Side-chain changes in a minibinder against an Aquilegia coerulea repeat protein

The target is a protein from the columbine Aquilegia coerulea, annotated as containing the pentacotripeptide-repeat region of PRORP. Its binding site is a mostly helical surface, with hydrophobic side chains flanked by charged ones.

The target sequence, which may be one domain of the protein: MTQNGYQPTLLLANRLLLMYVSCGRLDSAHQLFDKMLLKDSIIWATMIVGHFDNGEHVETLTLFKLIQEQCGLLEDASMWGLIVDCVLRACIQTGDFELGTQIHGLVLKMDKRIFNKGGGCSDDLFIGSLLINFIGKLGCISSARCIFDKVELRDTVVWTNMIVVYSREEHFKEVLEVFKEMGRSGSEKNNFTLSSVIRACGRMGDGRGGRQVHCNAIKLGIEWDQFVQCSLVDMYGKCGMVKDARKLFEMARGYEKRTNNLCWNAMLTGYAQNGFYNEAIKFLYEMQSNGVQPPESLLNQVRIDCGN

The starting binder, 66 residues long: MTVKELARKFRRDHPRPVSEETRQERRDILDIAYNNLGGDMEIPDALRRLVYLMMENLYEEDQAAQ

Predicted starting complex, target first:
């Protein structure tokens, strides 16, 4: 809708702005942007997308704060969704908890369809998964669970993000509950899914559950993944099944010419935590012989455990 | 997705005829993306979504005017 000829001016300005951000001339984009008296949703989206794609995440957040100050809510729901997606990703990169929490509140006031991928056959917007990941990294489990419950069609990414959030915050019972629900949904599991569940079994001392997840990894053909292997070694060690942990550690060495330092550290921890102090010291020598140096914090913990 | 693939996808999704002015405006937007990225280079995901929405807004305005 034109108003005193402003529509042609905004269209030309938007094309210039798109050109500047596409070629990385962000200073020129800012000069044009700052001179404009009227800014529509396309102008704002162009600036935010341009800065996000050029890696300017702090400025992306600054631009979003300006939207909130000057415009309030934008009328174009599709542009708003794109802006929120870029800003949430920038919040993740910068660790801006306060702004991310504000965006969470704004999204909760909006249509539930913004949480779900492909509203109307588009493959572009999946805000729910991003919010679960963001909220989880900031330690707000109940908020992440609330978003998870609002996502109607959960794919592997949504399930795994919620499992990872619970695991990171040491809510291991909930990890197992969500994993059980994921199994009933028929969603595909990946190495991040199984690694998180294996960790939960180990931390809860659930050796039986851990063996079942180990079997799942074998059936899925991902038991050779380095992170799954390290998680299994750690789980068996924490469950007091040190002989099983050592056997798995040796099998992992057989499949890889160079074993991951995390796997070495998990085995050492397994010996120390279970009171196998002579074996821990002997294993530490074995680590040195193979050019593996554990972190100083782990060495200090082993010294404390072994020295009393 | 390349710029050429984006243009083809958009035409499939929005098959109704538009004015020559709207066709030219869409070409101008695609040319900006093409000249800066190259026709065979993949468009960054956020820029691709922006360009698609820009063209969709032009299409919807054109259809409303008819």
């Amino acid at each position: 809708m034109t108003q005193n000829g402003y529509q042609p001016t905004l269209l030309l300005a938007n094309r210039l702005l798109l050109m500047y951000v596409s070629c990385g001339r962000l200073d020129s984009a800012h000069q044009l942007f700052d001179k404009m008296l009227l800014k529509d949703s396309i102008i704002w989206a162009t600036m935010i997308v341009g800065h996000f794609d050029n890696g300017e995440h702090v400025e992306t957040l600054t631009l979003f704060k300006l939207i909130q100050e000057q415009c309030g809510l934008l009328e174009d729901a599709s542009m708003w969704g794109l802006i929120v997606d870029c800003v949430l990703r920038a919040c993740i990169q910068t660790g801006d908890f306060e702004l991310g929490t504000q965006i969470h509140g704004l999204v909760l006031k909006m249509d539930k369809r913004i949480f779900n991928k492909g509203g109307g056959c588009s493959d572009d917007l999946f805000i729910g998964s991003l919010l679960i990941n963001f909220i989880g990294k900031l330690g707000c489990i109940s908020s992440a669970r609330c978003i998870f419950d609002k996502v109607e069609l959960r794919d592997t990414v949504v399930w795994t993000n919620m499992i990872v959030v619970y695991s990171r915050e040491e809510h291991f019972k909930e990890v197992l509950e969500v994993f059980k629900e994921m199994g009933r949904s028929g969603s595909e599991k990946n190495n991040f899914t199984l690694s998180s569940v294996i960790r939960a079994c180990g931390r809860m001392g659930d050796g039986r559950g851990g063996r079942q997840v180990h079997c799942n990894a074998i059936k899925l053909g991902i038991e050779w993944d380095q992170f799954v292997q390290c998680s299994l070694v750690d789980m068996y060690g924490k469950c007091g099944m040190v002989k099983d942990a050592r056997k798995l550690f040796e099998m992992a060495r057989g499949y890889e010419k160079r074993t991951n330092n995390l796997c070495w550290n998990a085995m050492l921890t397994g010996y120390a935590q279970n009171g196998f102090y002579n074996e821990a010291i002997k294993f530490l020598y074995e680590m040195q012989s193979n050019g593996v140096q554990p972190p100083e914090s782990l060495l200090n913990q082993v010294r404390i455990d072994c020295g009393n | 997705m390349t710029v050429k693939e984006l243009a083809r996808k958009f035409r499939r999704d929005h098959p109704r005829p538009v004015s020559e002015e709207t066709r030219q405006e869409r070409r101008d937007i695609l040319d900006i993306a093409y000249n800066n990225l190259g026709g065979d280079m993949e468009i960054p995901d956020a820029l691709r979504r922006l360009v698609y929405l820009m063209m969709e807004n032009l299409y919807e305005e054109d259809q409303a005017a008819q």

The binder presents two helices. On helix 2, E25 and D28 meet target R15, I32 lies against target R15, L18 and M19, and N36 rests on target S22. On helix 3, L50, L53 and M54 cover largely hydrophobic surface, while R48 and R49 form salt bridges with target D124 and D85, respectively.

All structures and binding outcomes here come from computation, not measurement. Each candidate is made from the best design so far, the current lead, and compared with it.

The first candidate, N36A, brings a large predicted loss of affinity. Alanine removes the amide from the binder residue beside target S22, and the binder can no longer be placed reliably on the target. The starting design may depend on that contact, but without a trustworthy structure the cause stays open.

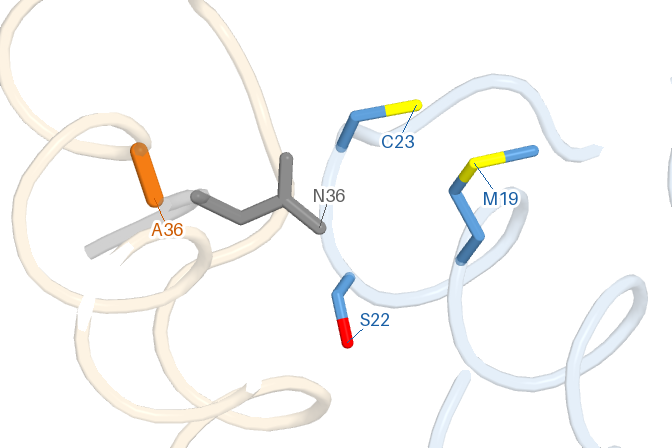
N36A laid onto the starting pose near target M19, S22 and C23, with the old side chain gray, the new one orange and target residues blue. Here and below, any dashes link polar atoms that lie close in one sampled model; the description keeps to bonds found in a majority of the models.

N36M seems to diminish predicted affinity sharply. Methionine puts a longer, nonpolar side chain where asparagine meets target S22, and again no dependable complex emerges. Crowding is conceivable, although size alone cannot explain why both a smaller and a larger residue fare badly here.

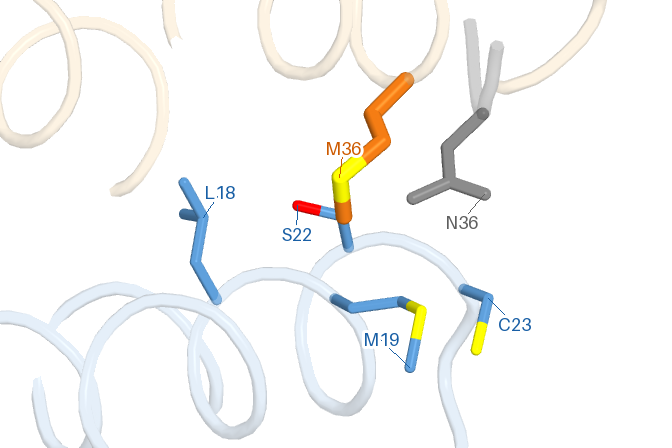
N36M laid onto the starting pose, with target L18, M19, S22 and C23.

The binder is next changed by I29K, and what follows for modelled binding is severe impairment. I29, on helix 2, only grazes target L18, yet the lysine variant has no convincing bound arrangement. A charge may be unwelcome beside that leucine, or isoleucine may support the binder's own fold.

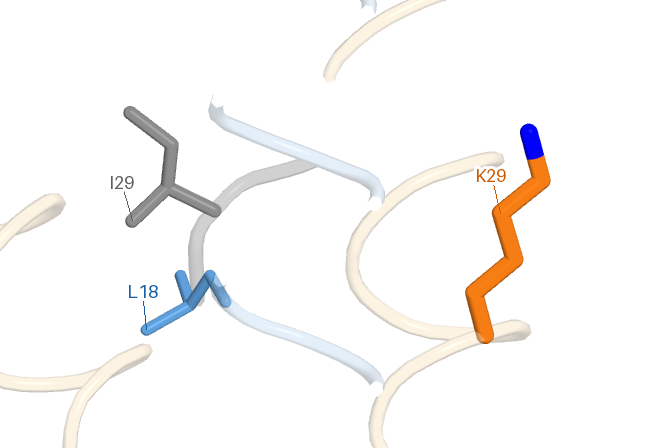
I29K superimposed on the starting pose beside target L18.

Candidate L50K shows a large drop in predicted affinity. Binder L50 reaches from helix 3 into a patch formed by target A45, T46, V49, M79 and L82. With lysine there, the binder's placement becomes uncertain. The likely reason is that burying a charge strips away its water, and this patch offers no acidic partner in return. The starting design remains the current lead.

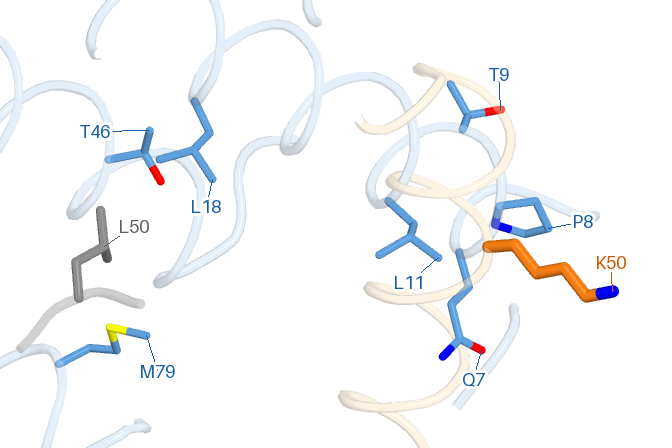
L50K laid onto the starting pose, with target residues including L11, L18, T46 and M79.

E25N appears to enhance affinity in the prediction. The glutamate on helix 2 lies against target R15 without forming a salt bridge, whereas asparagine hydrogen-bonds to R15 and also touches target L11. The shorter, neutral amide seems better placed, a reminder that opposite charges need suitable geometry to pair well. This candidate becomes the current lead.

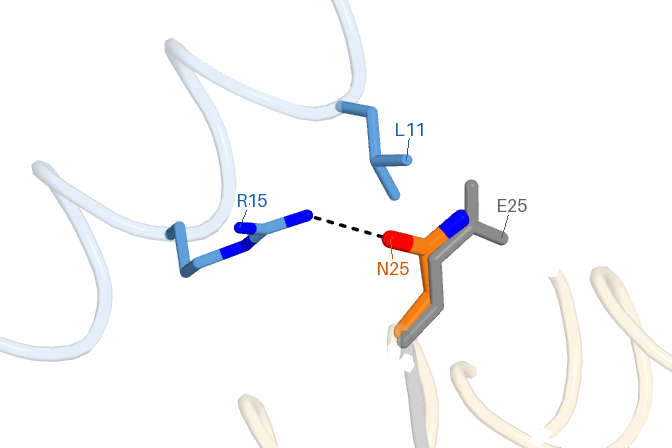
E25N with target L11 and R15.

Changing the binder by I32M impairs predicted binding. Isoleucine on helix 2 spans target R15, L18 and M19, and methionine keeps R15 and M19 but lets go of L18. Both residues are hydrophobic, so the difference probably lies in shape, with the branched side chain filling this spot better than a flexible, unbranched one.

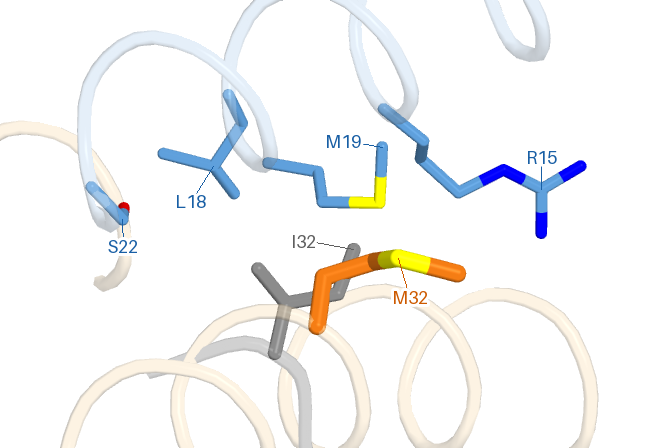
I32M with target R15, L18, M19 and S22.

Candidate L47N comes out about level in predicted affinity. Binder L47, on helix 3, hydrogen-bonds to target D53 through its backbone, and asparagine also bonds to D53. Elsewhere, binder L37 gains contact with target S22 while binder A46 loses target V49. These shifts may offset each other, and the change is not carried forward.

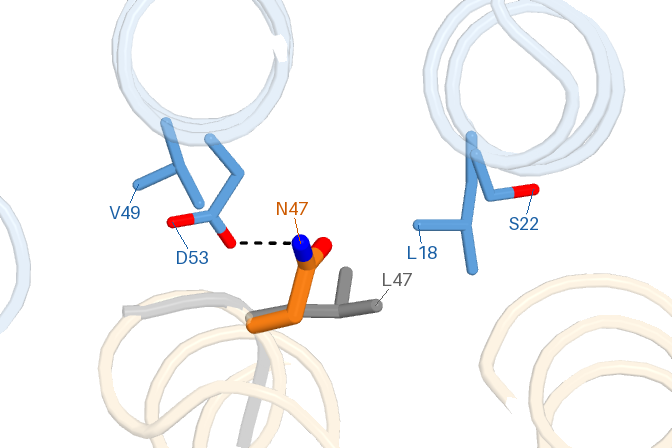
L47N with target L18, S22, V49 and D53.

L50I seems to lower computed affinity. Isoleucine retains target A45, T46, V49 and L82 but misses M79. Along helix 3, binder A46 loses target V49, binder L53 loses target L82, and binder L47 trades its backbone hydrogen bond to target D53 for simple contact, although binder V51 gains target L18. Branching next to the backbone apparently alters how the helix sits. Together with L50K, this suggests that the patch selects for leucine's shape as well as its hydrophobicity.

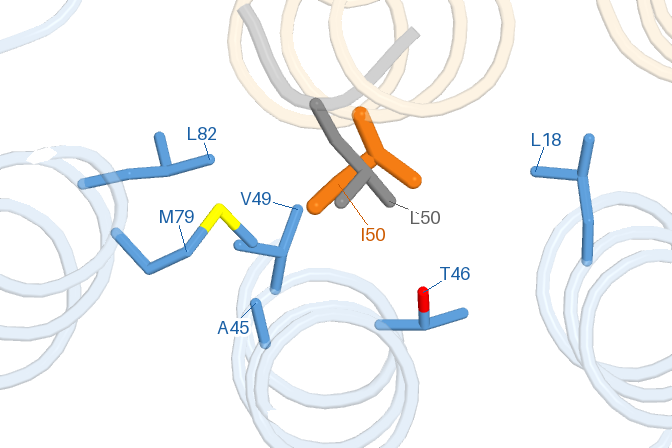
L50I with target L18, A45, T46, V49, M79 and L82.

The binder is changed by N36A again, now with E25N in place, and the result is enhanced predicted binding. In the current lead, N36 touches target S22 and C23, and alanine keeps both. A methyl group may fit there without the cost of partly burying an amide, but the contacts do not explain the reversal from the first candidate. The two alanine variants differ only at position 25, so the effect of this change depends on its background. E25N/N36A becomes the current lead.

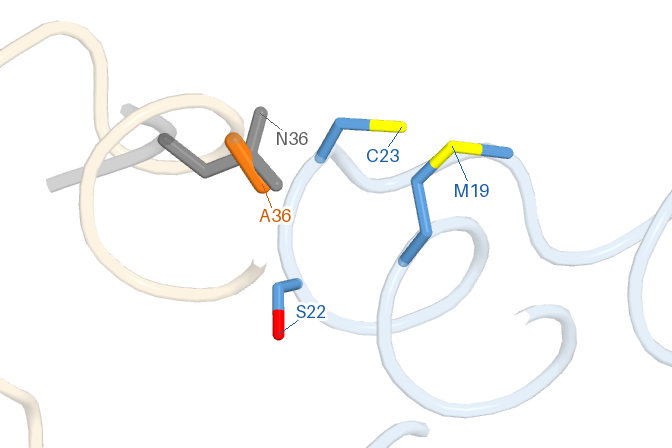
N36A with target M19, S22 and C23.

Candidate N25T gives a loss of predicted affinity. Asparagine lies against target R15 and hydrogen-bonds to it, while threonine merely brushes target L11. Binder D28 also stops packing against R15. Threonine's hydroxyl probably sits too near the backbone to replace the amide, and of glutamate, asparagine and threonine, only asparagine makes the hydrogen bond.

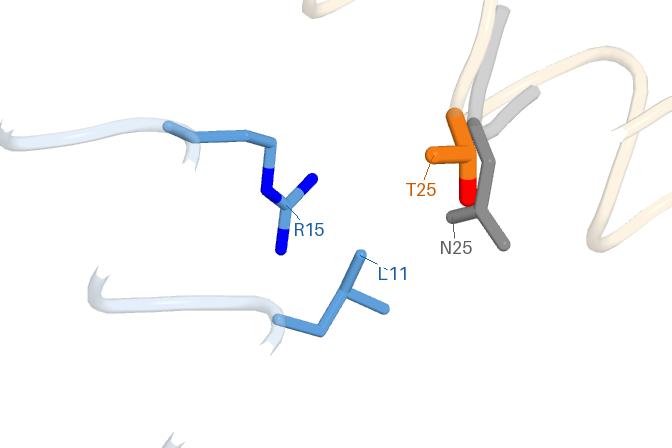
N25T with target L11 and R15.

N57D appears to weaken modelled binding. Binder N57, on helix 3, hydrogen-bonds to S78 in a target loop. Aspartate loses that bond and only skims target I42, S78 and M79. The two side chains are nearly the same size, so the loss may reflect the missing amide donor or the cost of a charge beside nonpolar residues.

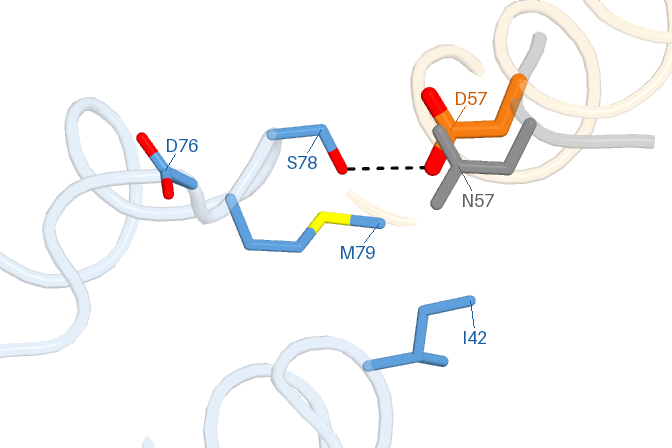
N57D with target I42, D76, S78 and M79.

With the change A46I, what follows for predicted binding is impairment. Alanine on helix 3 touches target V49, and isoleucine extends to target F52, L82 and C86 as well. Binder N57 gains target I42, but binder A36 loses target C23, and the backbone hydrogen bond from binder L47 to target D53 disappears. The added bulk seems to buy local contact at the expense of the wider fit.

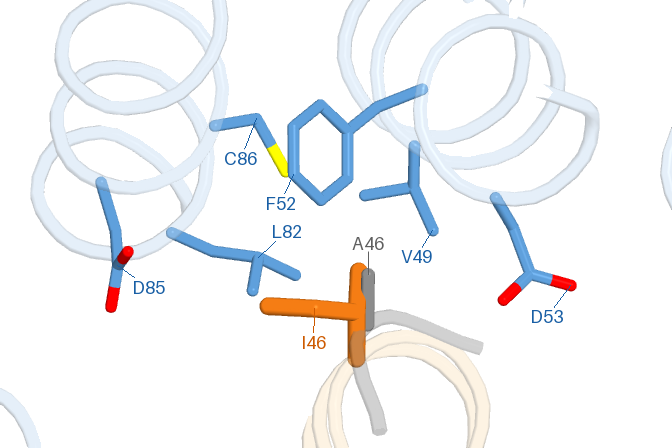
A46I with target V49, F52, D53, L82, D85 and C86.

Candidate V51A suffers a large predicted loss of affinity. Valine on helix 3 makes only glancing contact with target L18, yet trimming it leaves no reliable model of the complex. So light a contact does not explain the result. Valine may instead help hold the binder's helices in position.

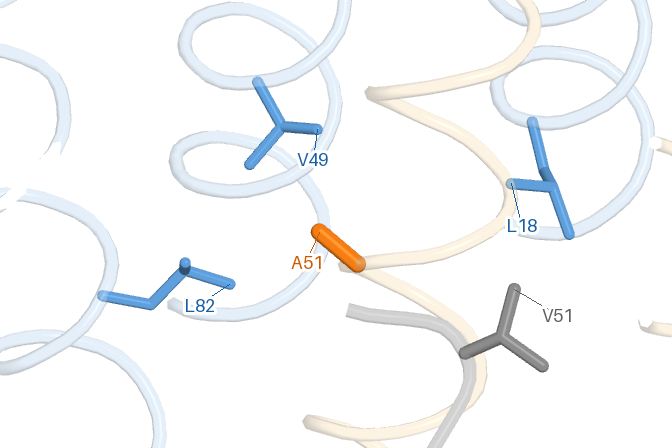
V51A laid onto the current lead's pose, with target L18, V49 and L82.

A33V seems to raise predicted affinity. Alanine on helix 2 has no consistent contact with the target, while valine reaches target L18, which binder I32 and M54 also touch. The added methyl groups plausibly fill spare room beside that leucine and extend an existing hydrophobic cluster. E25N/A33V/N36A becomes the current lead.

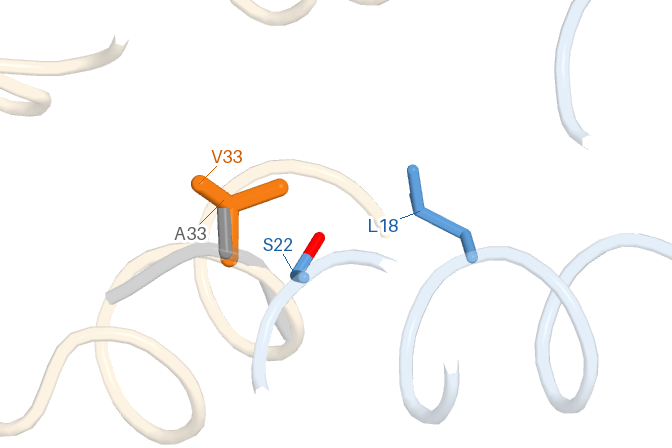
A33V with target L18 and S22.

The binder is changed by A46S, with essentially no net effect on computed binding. Serine rests on target V49 just as alanine does, and its hydroxyl gains no hydrogen bond to the target. Set beside A46I, this suggests that small size matters more here than polarity. The current lead keeps alanine.

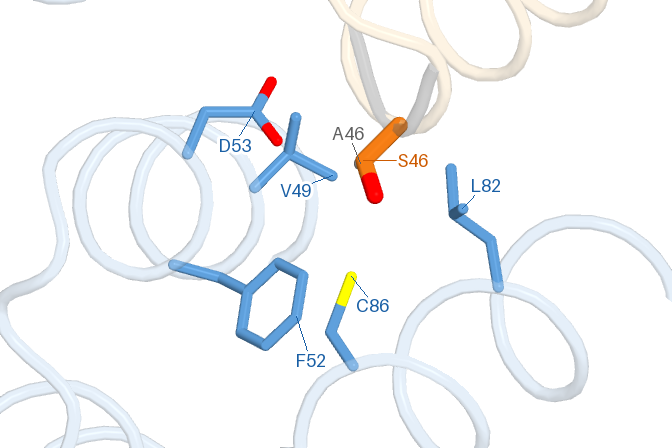
A46S with target V49, F52, D53, L82 and C86.

Candidate A36L produces a steep fall in predicted affinity. Leucine keeps target S22 and C23 and adds M19, and binder N57 picks up target I42. However, binder V33 loses target L18, binder loop residue P44 loses target D53, and binder L47 loses target S22. Leucine probably acts as a wedge that displaces other parts of the interface, which would also fit the earlier result with methionine. The change is dropped.

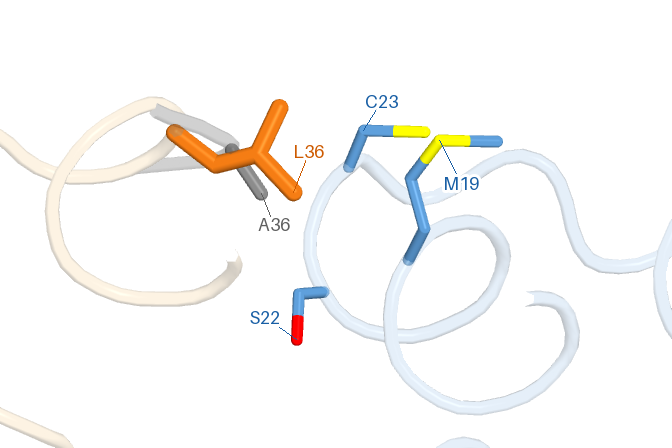
A36L with target M19, S22 and C23.

The best design overall is E25N/A33V/N36A. It is predicted to bind far better than the starting design, and its interface is modelled with confidence.

Its sequence: MTVKELARKFRRDHPRPVSEETRQNRRDILDIVYNALGGDMEIPDALRRLVYLMMENLYEEDQAAQ

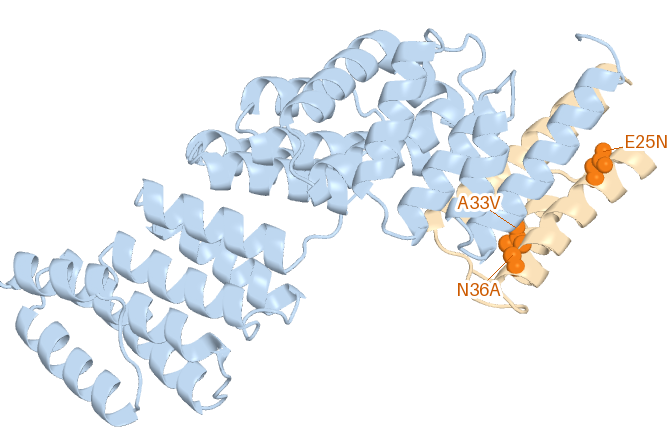
The whole final complex, with the target pale blue, the binder pale orange and the side chains changed by E25N/A33V/N36A as orange spheres.

Against this target, the predictions favor a closely fitted hydrophobic center. On binder helix 3, that means leucine at 50 for the patch around target V49, M79 and L82, with neither lysine nor isoleucine a good substitute. Binder L53 and M54 extend the cover, though neither is varied here. On helix 2, the preference is for isoleucine at 32 and valine at 33, both reaching target L18. Binder I29 and V51 are worth keeping despite their light contact.

Around that center, the predictions favor well-placed polar groups. Asparagine at binder position 25 hydrogen-bonds to target R15 beside the salt bridge from binder D28, and binder R49 pairs with target D85, although it also lies near the like charge of target R89. Binder position 47 can bond to target D53 as either leucine or asparagine, and position 57 does better with asparagine than with aspartate.

Binder positions 36 and 46 are best kept small, with alanine at 36 once N25 is present, and alanine or serine at 46. The predictions argue against bulk at either position, even when it adds local contacts, and against new charges beside the target's hydrophobic residues.